Engineer: The target is a bacterial YkgJ family cysteine cluster protein: MRRRKDDEPPVPEDCTTCGACCFSTLPEYIRVFGIDHERMDDTAQALTHFVGNRCFMKIEDGHCAALRLDPVEGRFLCSIYAMRPDCCRALDRGSGACRGELHEKRERPLIALERLRRG

The starting design is a 73-residue minibinder: QSLRERLRRITDNPEALAREFAEMMSRSRLENAARRRRFVLRVETVLSREFPGDFARVSRIADRVADLHERLQ

Predicted complex (target, then binder):
């Protein structure tokens, strides 16, 4: 009998070693509501873009534009962590949403690190 | 009347909230994209404070406001 949950990768204790939920190719992936935008300084606002009247974090190279990759240490750091959108703040490590993102995207951070290491 | 005070009278009806915001938008003469974006951001701020953590609800109402505004153009 096949157990689909047994294929889920374990959720790392330290999210800076994971990065999966910050990966996407969709320009409307991370919503920036007015309350988030108000909290952001000019540098953070420059990492956002509008689709019509709706604001989102920019996506670059298959991940949030605010995500910084450290190929030496294998880490993923949000450059605007203190000002990040509330939807990012609400994403609990180990939640269903967190596990779902990791299941769908586990290979993307690894590929991104490997590309930077070769490059 | 402030936007927040108007919202308190109708907070349990998403369609009524959207109509109230769209009416304000229409009266405010939102003549270019930058002004419309700022107004929608203000609506979202009010909604996020009224419905903390309820991203789906805030998004649904704000999207409806934007849609109603476009039809009023």
């Amino acid at each position: 009998m096949r157990r689909r949950k047994d294929d889920e990768p374990p959720v790392p204790e330290d999210c800076t070693t994971c990065g999966a939920c910050c990966f996407s190719t969709l320009p409307e992936y991370i919503r920036v509501f007015g309350i988030d935008h108000e909290r952001m300084d000019d540098t953070a606002q420059a990492l956002t873009h509008f689709v019509g009247n709706r604001c989102f974090m920019k996506i670059e190279d298959g991940h949030c534009a605010a995500l910084r990759l450290d190929p030496v240490e294998g880490r993923f750091l949000c450059s605007i962590y203190a000002m990040r959108p509330d939807c990012c703040r609400a994403l609990d490590r180990g939640s269903g949403a967190c596990r779902g993102e990791l299941h769908e995207k586990r290979e993307r951070p690894l590929i991104a690190l490997e590309r930077l290491r070769r490059g | 009347q402030s936007l927040r005070e108007r919202l308190r009278r109708i907070t349990d009806n998403p369609e009524a909230l959207a109509r109230e915001f769209a009416e304000m938008m229409s009266r405010s003469r939102l003549e270019n994209a930058a002004r419309r974006r700022r107004f929608v951001l203000r609506v979202e701020t009010v909604l996020s404070r009224e419905f903390p953590g309820d991203f789906a609800r805030v998004s649904r109402i704000a999207d409806r406001v934007a849609d109603l505004h476009e039809r009023l153009q």

How does it sit on the target?

Analyst: The structures and binding changes here are all computed, not measured. The binder docks through its third and fourth helices. On helix 3, Glu44 forms a salt bridge with target Arg31, Leu41 lies against target Gly34, His37 and Phe50, and Arg49 pairs with target Glu38. On helix 4, Phe55, Val58 and Ser59 gather around target Phe33, while Asp63 pairs with target Arg54.

Engineer: Does Phe21Leu make this a better binder?

Analyst: No, predicted binding is about the same. Position 21 is on binder helix 2, and neither the aromatic ring nor the smaller leucine makes steady contact with the target. The starting design remains the current lead.

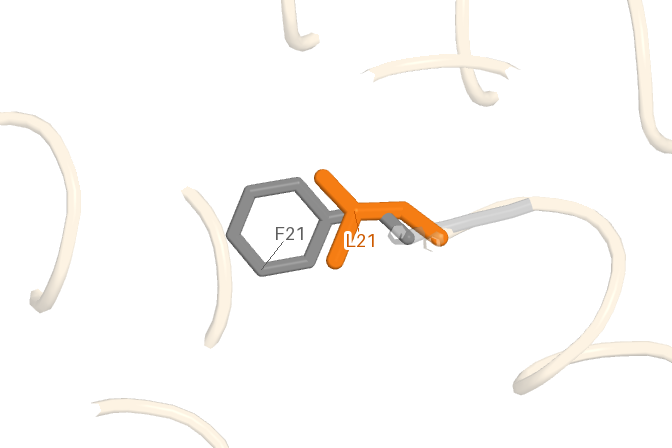
Phe21Leu is shown with the old side chain gray and the new one orange; target residues, blue in close-ups, are too distant to appear here. These views use one predicted model apiece and draw its polar contacts as dashes; the description keeps to bonds found in a majority of the models.

Engineer: Is binding better after Glu44Tyr with Ala66Asn, or not?

Analyst: It is predicted to be far worse. Besides pairing with target Arg31, binder Glu44 rests against target Phe33 and hydrogen bonds to the backbone of target Gly34. Binder Ala66, on helix 4, only grazes target Asn53. The variant has no reliable docked position. Losing the glutamate is a plausible cause, but this design cannot separate the two substitutions.

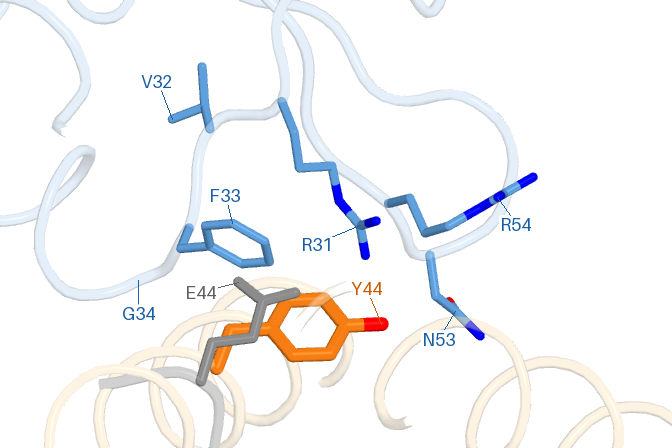
Glu44Tyr is shown near target Arg31, Phe33, Gly34 and Asn53.

Engineer: Is Glu44Ala alone predicted to improve on the current lead?

Analyst: No, it is a large step backward, and the binder cannot be placed with confidence. Alanine's methyl group offers neither a charge for target Arg31 nor a hydrogen bond acceptor for target Gly34. Since it adds no bulk, the loss of those interactions seems enough to do the damage.

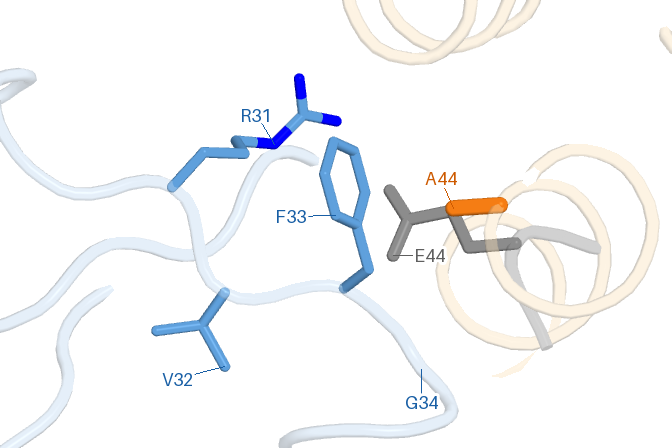
Glu44Ala is shown with target Arg31, Val32, Phe33 and Gly34.

Engineer: Does binding survive Phe55Asp intact?

Analyst: No, it weakens greatly in the prediction. Binder Phe55 spans target Phe33, Asp86, Cys87 and Ala90, whereas aspartate keeps only the Phe33 contact. The binder shifts, and its Ser59 comes away from target Phe33. A negative charge is probably unwelcome on a largely nonpolar patch beside target Asp86.

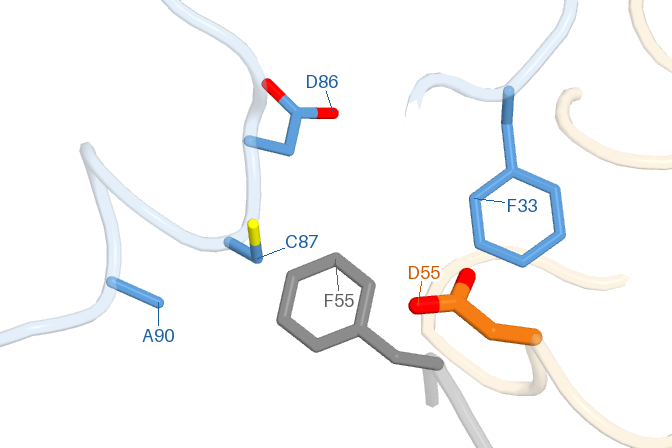
Phe55Asp is shown with target Phe33, Asp86, Cys87 and Ala90.

Engineer: Classify the effect of Asp67Ser on binding as increased, decreased or unchanged.

Analyst: Essentially unchanged, as computed. Position 67 belongs to binder helix 4, but neither side chain engages the target steadily, so removing the charge breaks no lasting contact. The starting design is still the current lead.

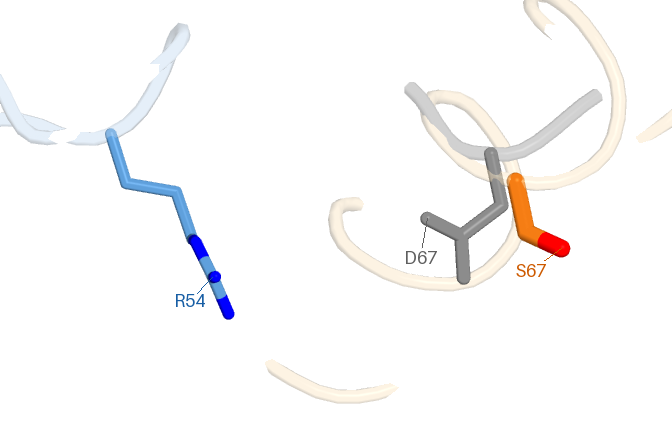
Asp67Ser is shown with target Arg54.

Engineer: Does Glu44Phe make the design a better binder?

Analyst: No, it is predicted to be a far worse one, with no dependable binding arrangement. A ring might in principle pack with target Phe33, but it cannot reproduce the salt bridge or the backbone hydrogen bond. Hydrophobic surface apparently does not replace those polar interactions.

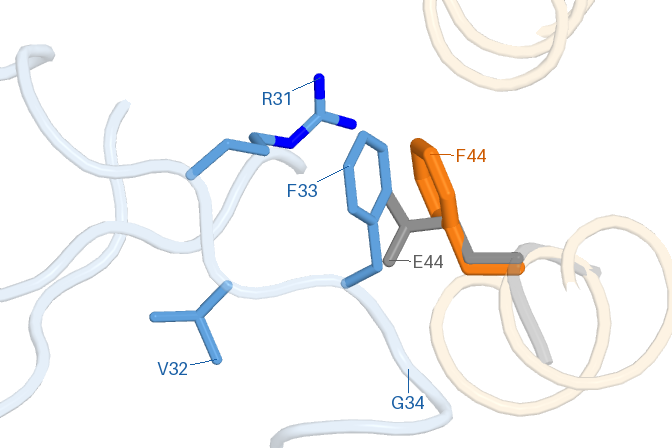
Glu44Phe, laid onto the earlier design's pose, is shown with target Arg31, Phe33 and Gly34.

Engineer: Is binding better after Ser59Ala, or not?

Analyst: Better, yes, according to the prediction. Binder Ser59 hydrogen bonds to target Arg31 and leans on target Phe33. Alanine gives up the bond and keeps the packing. A hydroxyl must shed water to enter an interface, so its bond may gain little here, while a methyl suits the neighbouring ring. Alanine also favors a helix more than serine does. This design becomes the current lead.

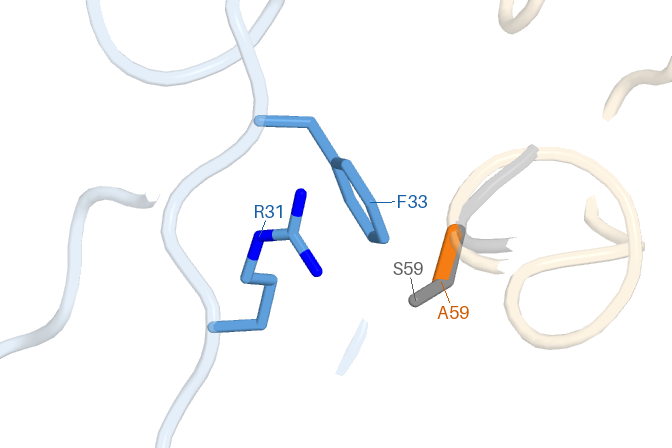
Ser59Ala is shown with target Arg31 and Phe33.

Engineer: Would you expect Glu44His to be an improvement on that lead?

Analyst: No, the prediction is a long step backward, and the docking becomes uncertain. Histidine can hydrogen bond, but it has no negative charge to offer target Arg31. That suggests polarity alone is not enough at binder position 44.

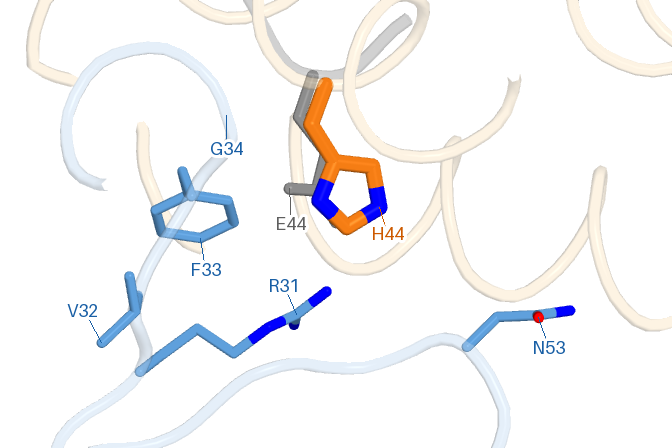
Glu44His is shown with target Arg31, Phe33, Gly34 and Asn53.

Engineer: Does binding survive Arg8Glu intact?

Analyst: Yes, and it is predicted to improve. This reverses a charge on binder helix 1, where neither residue has a steady target contact, so the contacts do not explain the gain. An effect on overall charge or on the binder's own fold is possible. The current lead now carries Arg8Glu and Ser59Ala.

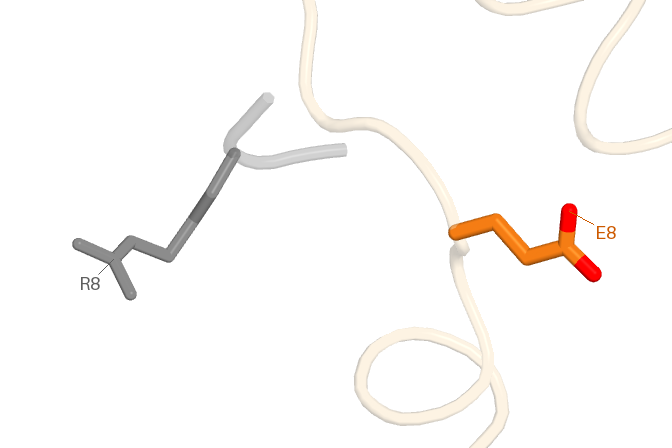
Arg8Glu is shown with the old binder laid onto the new pose and no target residue near enough to draw.

Engineer: Classify binding after Ser26Val with Ala66Ser: increased, decreased or unchanged?

Analyst: Increased, in the prediction. Where binder Ala66 only brushes target Asn53, serine adds a hydroxyl that hydrogen bonds to it. Position 26, on binder helix 2, has no steady target contact before or after. The new bond is an attractive explanation, but valine could act through the fold, and neither substitution appears alone. Both join the current lead.

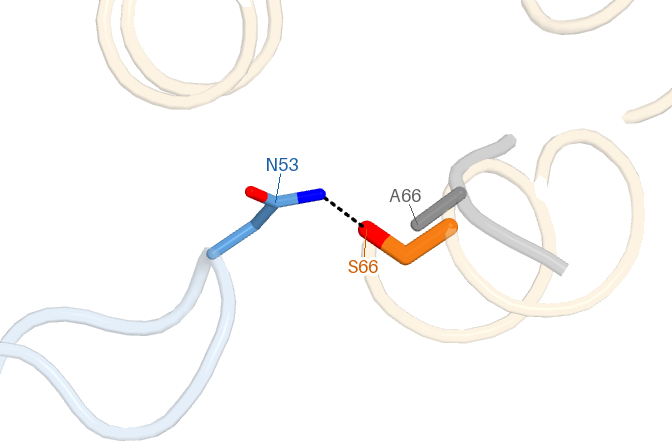
Ala66Ser is shown with target Asn53.

Engineer: On this background, does Glu44Tyr by itself make a better binder?

Analyst: No, a far worse one is predicted, without a trustworthy pose. Here the loss belongs to the tyrosine substitution alone. Its bulky, neutral phenol seems unable to stand in for a carboxylate that engages both target Arg31 and the backbone of target Gly34.

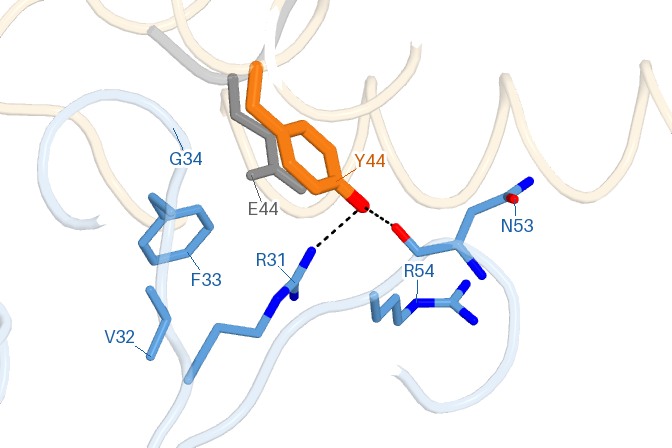
Glu44Tyr is shown with target Arg31, Phe33, Gly34 and Arg54.

Engineer: Is binding better after Phe55Gly, or not?

Analyst: Not better; it is modelled as about the same. Glycine loses the packing against target Asp86, Cys87 and Ala90 and scarcely reaches target Phe33. The contacts do not explain why that costs so little. It does suggest that Phe55Asp suffers from the added aspartate more than from the missing ring, although the backgrounds differ. The current lead keeps Phe55.

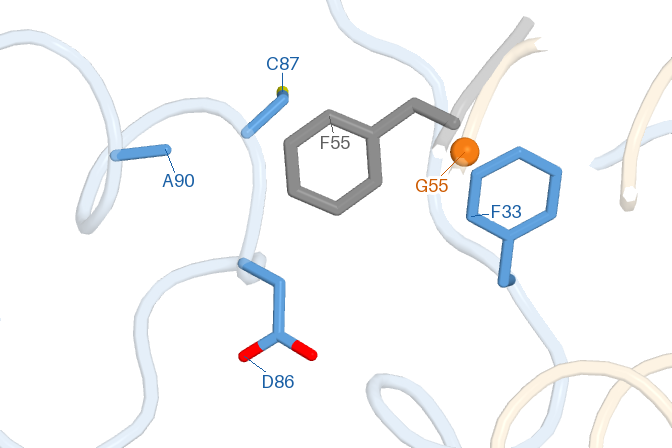
Phe55Gly is shown with target Phe33, Asp86, Cys87 and Ala90.

Engineer: Is the Ala62Gln variant predicted to improve on the current lead?

Analyst: No, it is a major step backward. Both residues, on binder helix 4, make only glancing contact with target Arg31, and the losses appear nearby. Binder Asp63, which in the current lead pairs with target Arg31 and rests on target Arg54, loses both contacts. Binder Ser66 also loses its bond to target Asn53. The longer glutamine may crowd this polar network.

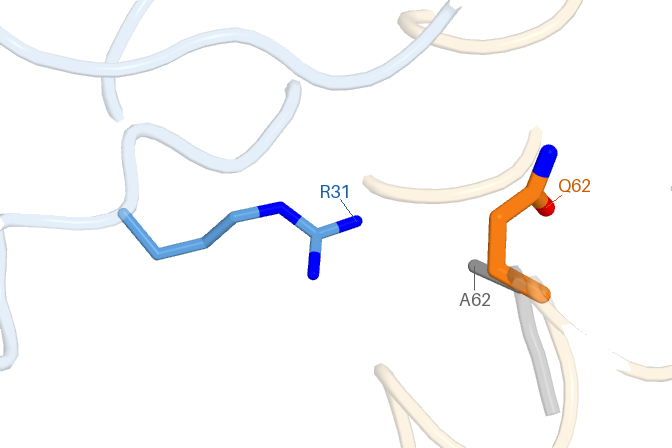
Ala62Gln is shown with target Arg31.

Engineer: Does binding survive Phe55Leu intact?

Analyst: Yes, predicted binding is roughly intact. Leucine still meets target Phe33, Asp86 and Cys87, missing only Ala90. Together with glycine, it indicates that binder position 55 does not need an aromatic ring. The current lead stays as it is.

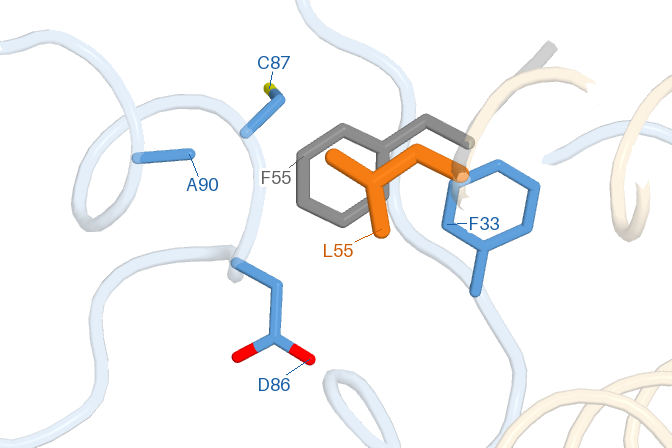
Phe55Leu is shown with target Phe33, Asp86, Cys87 and Ala90.

Engineer: How would you classify binding after Leu41Lys with Val58Ala?

Analyst: Sharply decreased in the prediction, with no reliable placement on the target. Lysine puts a charge where binder Leu41 fits against target Gly34, His37 and Phe50. Alanine trims the side chain that binder Val58 presents to target Phe33. Either could undermine the nonpolar packing, and their shares cannot be separated.

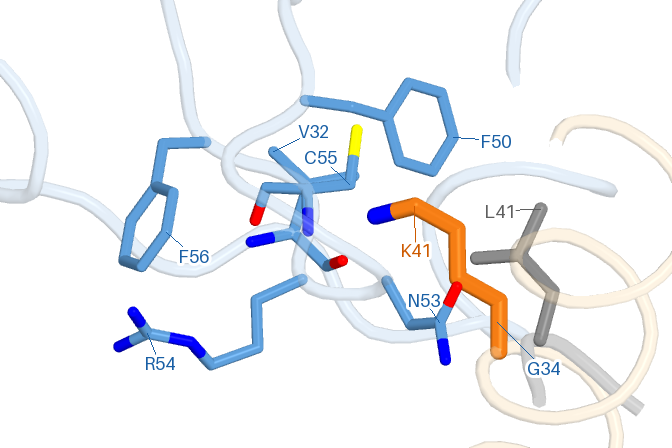
Leu41Lys, laid onto the earlier design's pose, is shown with target Gly34, Phe50, Asn53 and Cys55.

Engineer: Does Arg36His make this a better binder?

Analyst: No, it is predicted to be a worse one. On binder helix 3, both arginine and histidine just skim target Asn53, so the contacts offer no clear reason. The lost positive charge or histidine's weaker preference for helices might matter.

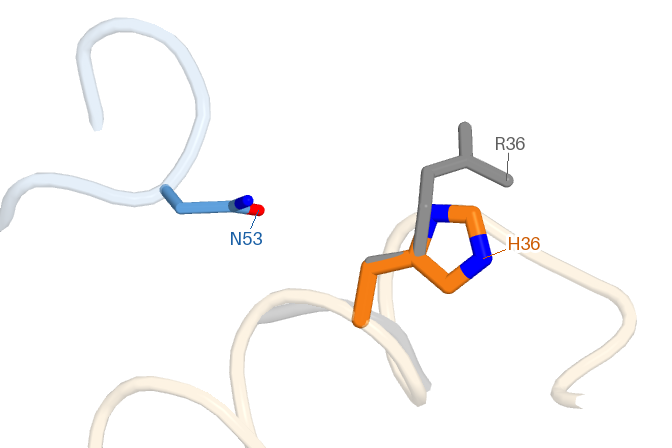
Arg36His is shown with target Asn53.

Engineer: Is binding better after Met25Tyr with Ala59Lys, or not?

Analyst: It is computed to be far worse. On binder helix 2, Tyr25 hydrogen bonds to target Asn53, which methionine hardly reaches, but binder Ser66 loses its bond to that same residue. Binder Lys59 still lies against target Phe33, yet brings a positive charge near target Arg31. Competition for the asparagine and charge repulsion are both plausible, and neither substitution can be singled out.

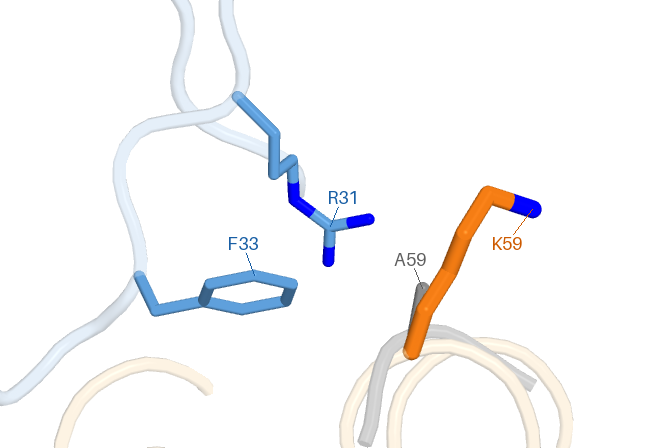
Ala59Lys is shown with target Arg31 and Phe33.

Engineer: Which design is best overall?

Analyst: The one carrying Arg8Glu, Ser26Val, Ser59Ala and Ala66Ser. It is predicted to bind far better than the start, with a confidently modelled interface. Its sequence is: QSLRERLERITDNPEALAREFAEMMVRSRLENAARRRRFVLRVETVLSREFPGDFARVARIADRVSDLHERLQ

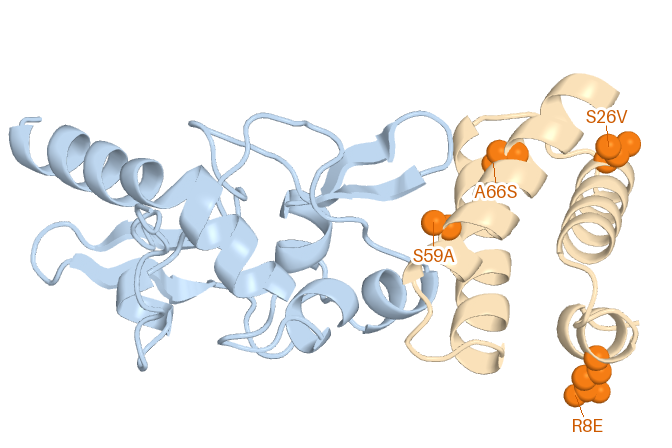
The final complex is shown with the target pale blue, the binder pale orange and the side chains that differ from the start as orange spheres.

Engineer: What does this target want from a binder?

Analyst: Most clearly, the predictions favor glutamate at binder position 44, engaging target Arg31, Phe33 and Gly34. Alanine, histidine, phenylalanine and tyrosine all fare far worse there.

Around target Phe33, they favor uncharged side chains, with alanine preferred to serine at binder position 59. Binder position 55 accepts phenylalanine, leucine or even glycine, but not aspartate. Binder Leu41 and Val58 are best left hydrophobic, though the evidence covers them only as a pair.

Further along helix 4, the favored design has a small Ala62, Asp63 pairing with target Arg31, and Ser66 bonding to target Asn53. Ser66 shares its credit with binder Val26, which, like the beneficial Glu8, has no steady target contact.

Helix 3 supplies the rest of the modelled interface: Arg37 meets target Phe50 and Gly52, Val40 meets target Asn53, Thr45 bonds to the backbone of target Gly34 and Ile35, Ser48 rests on target Ile35, and Arg49 pairs with target Glu38. None of these is varied, so their individual importance is unknown.

The predictions argue against glutamine at binder position 62, histidine in place of binder Arg36, and the pairs Leu41Lys with Val58Ala and Met25Tyr with Ala59Lys.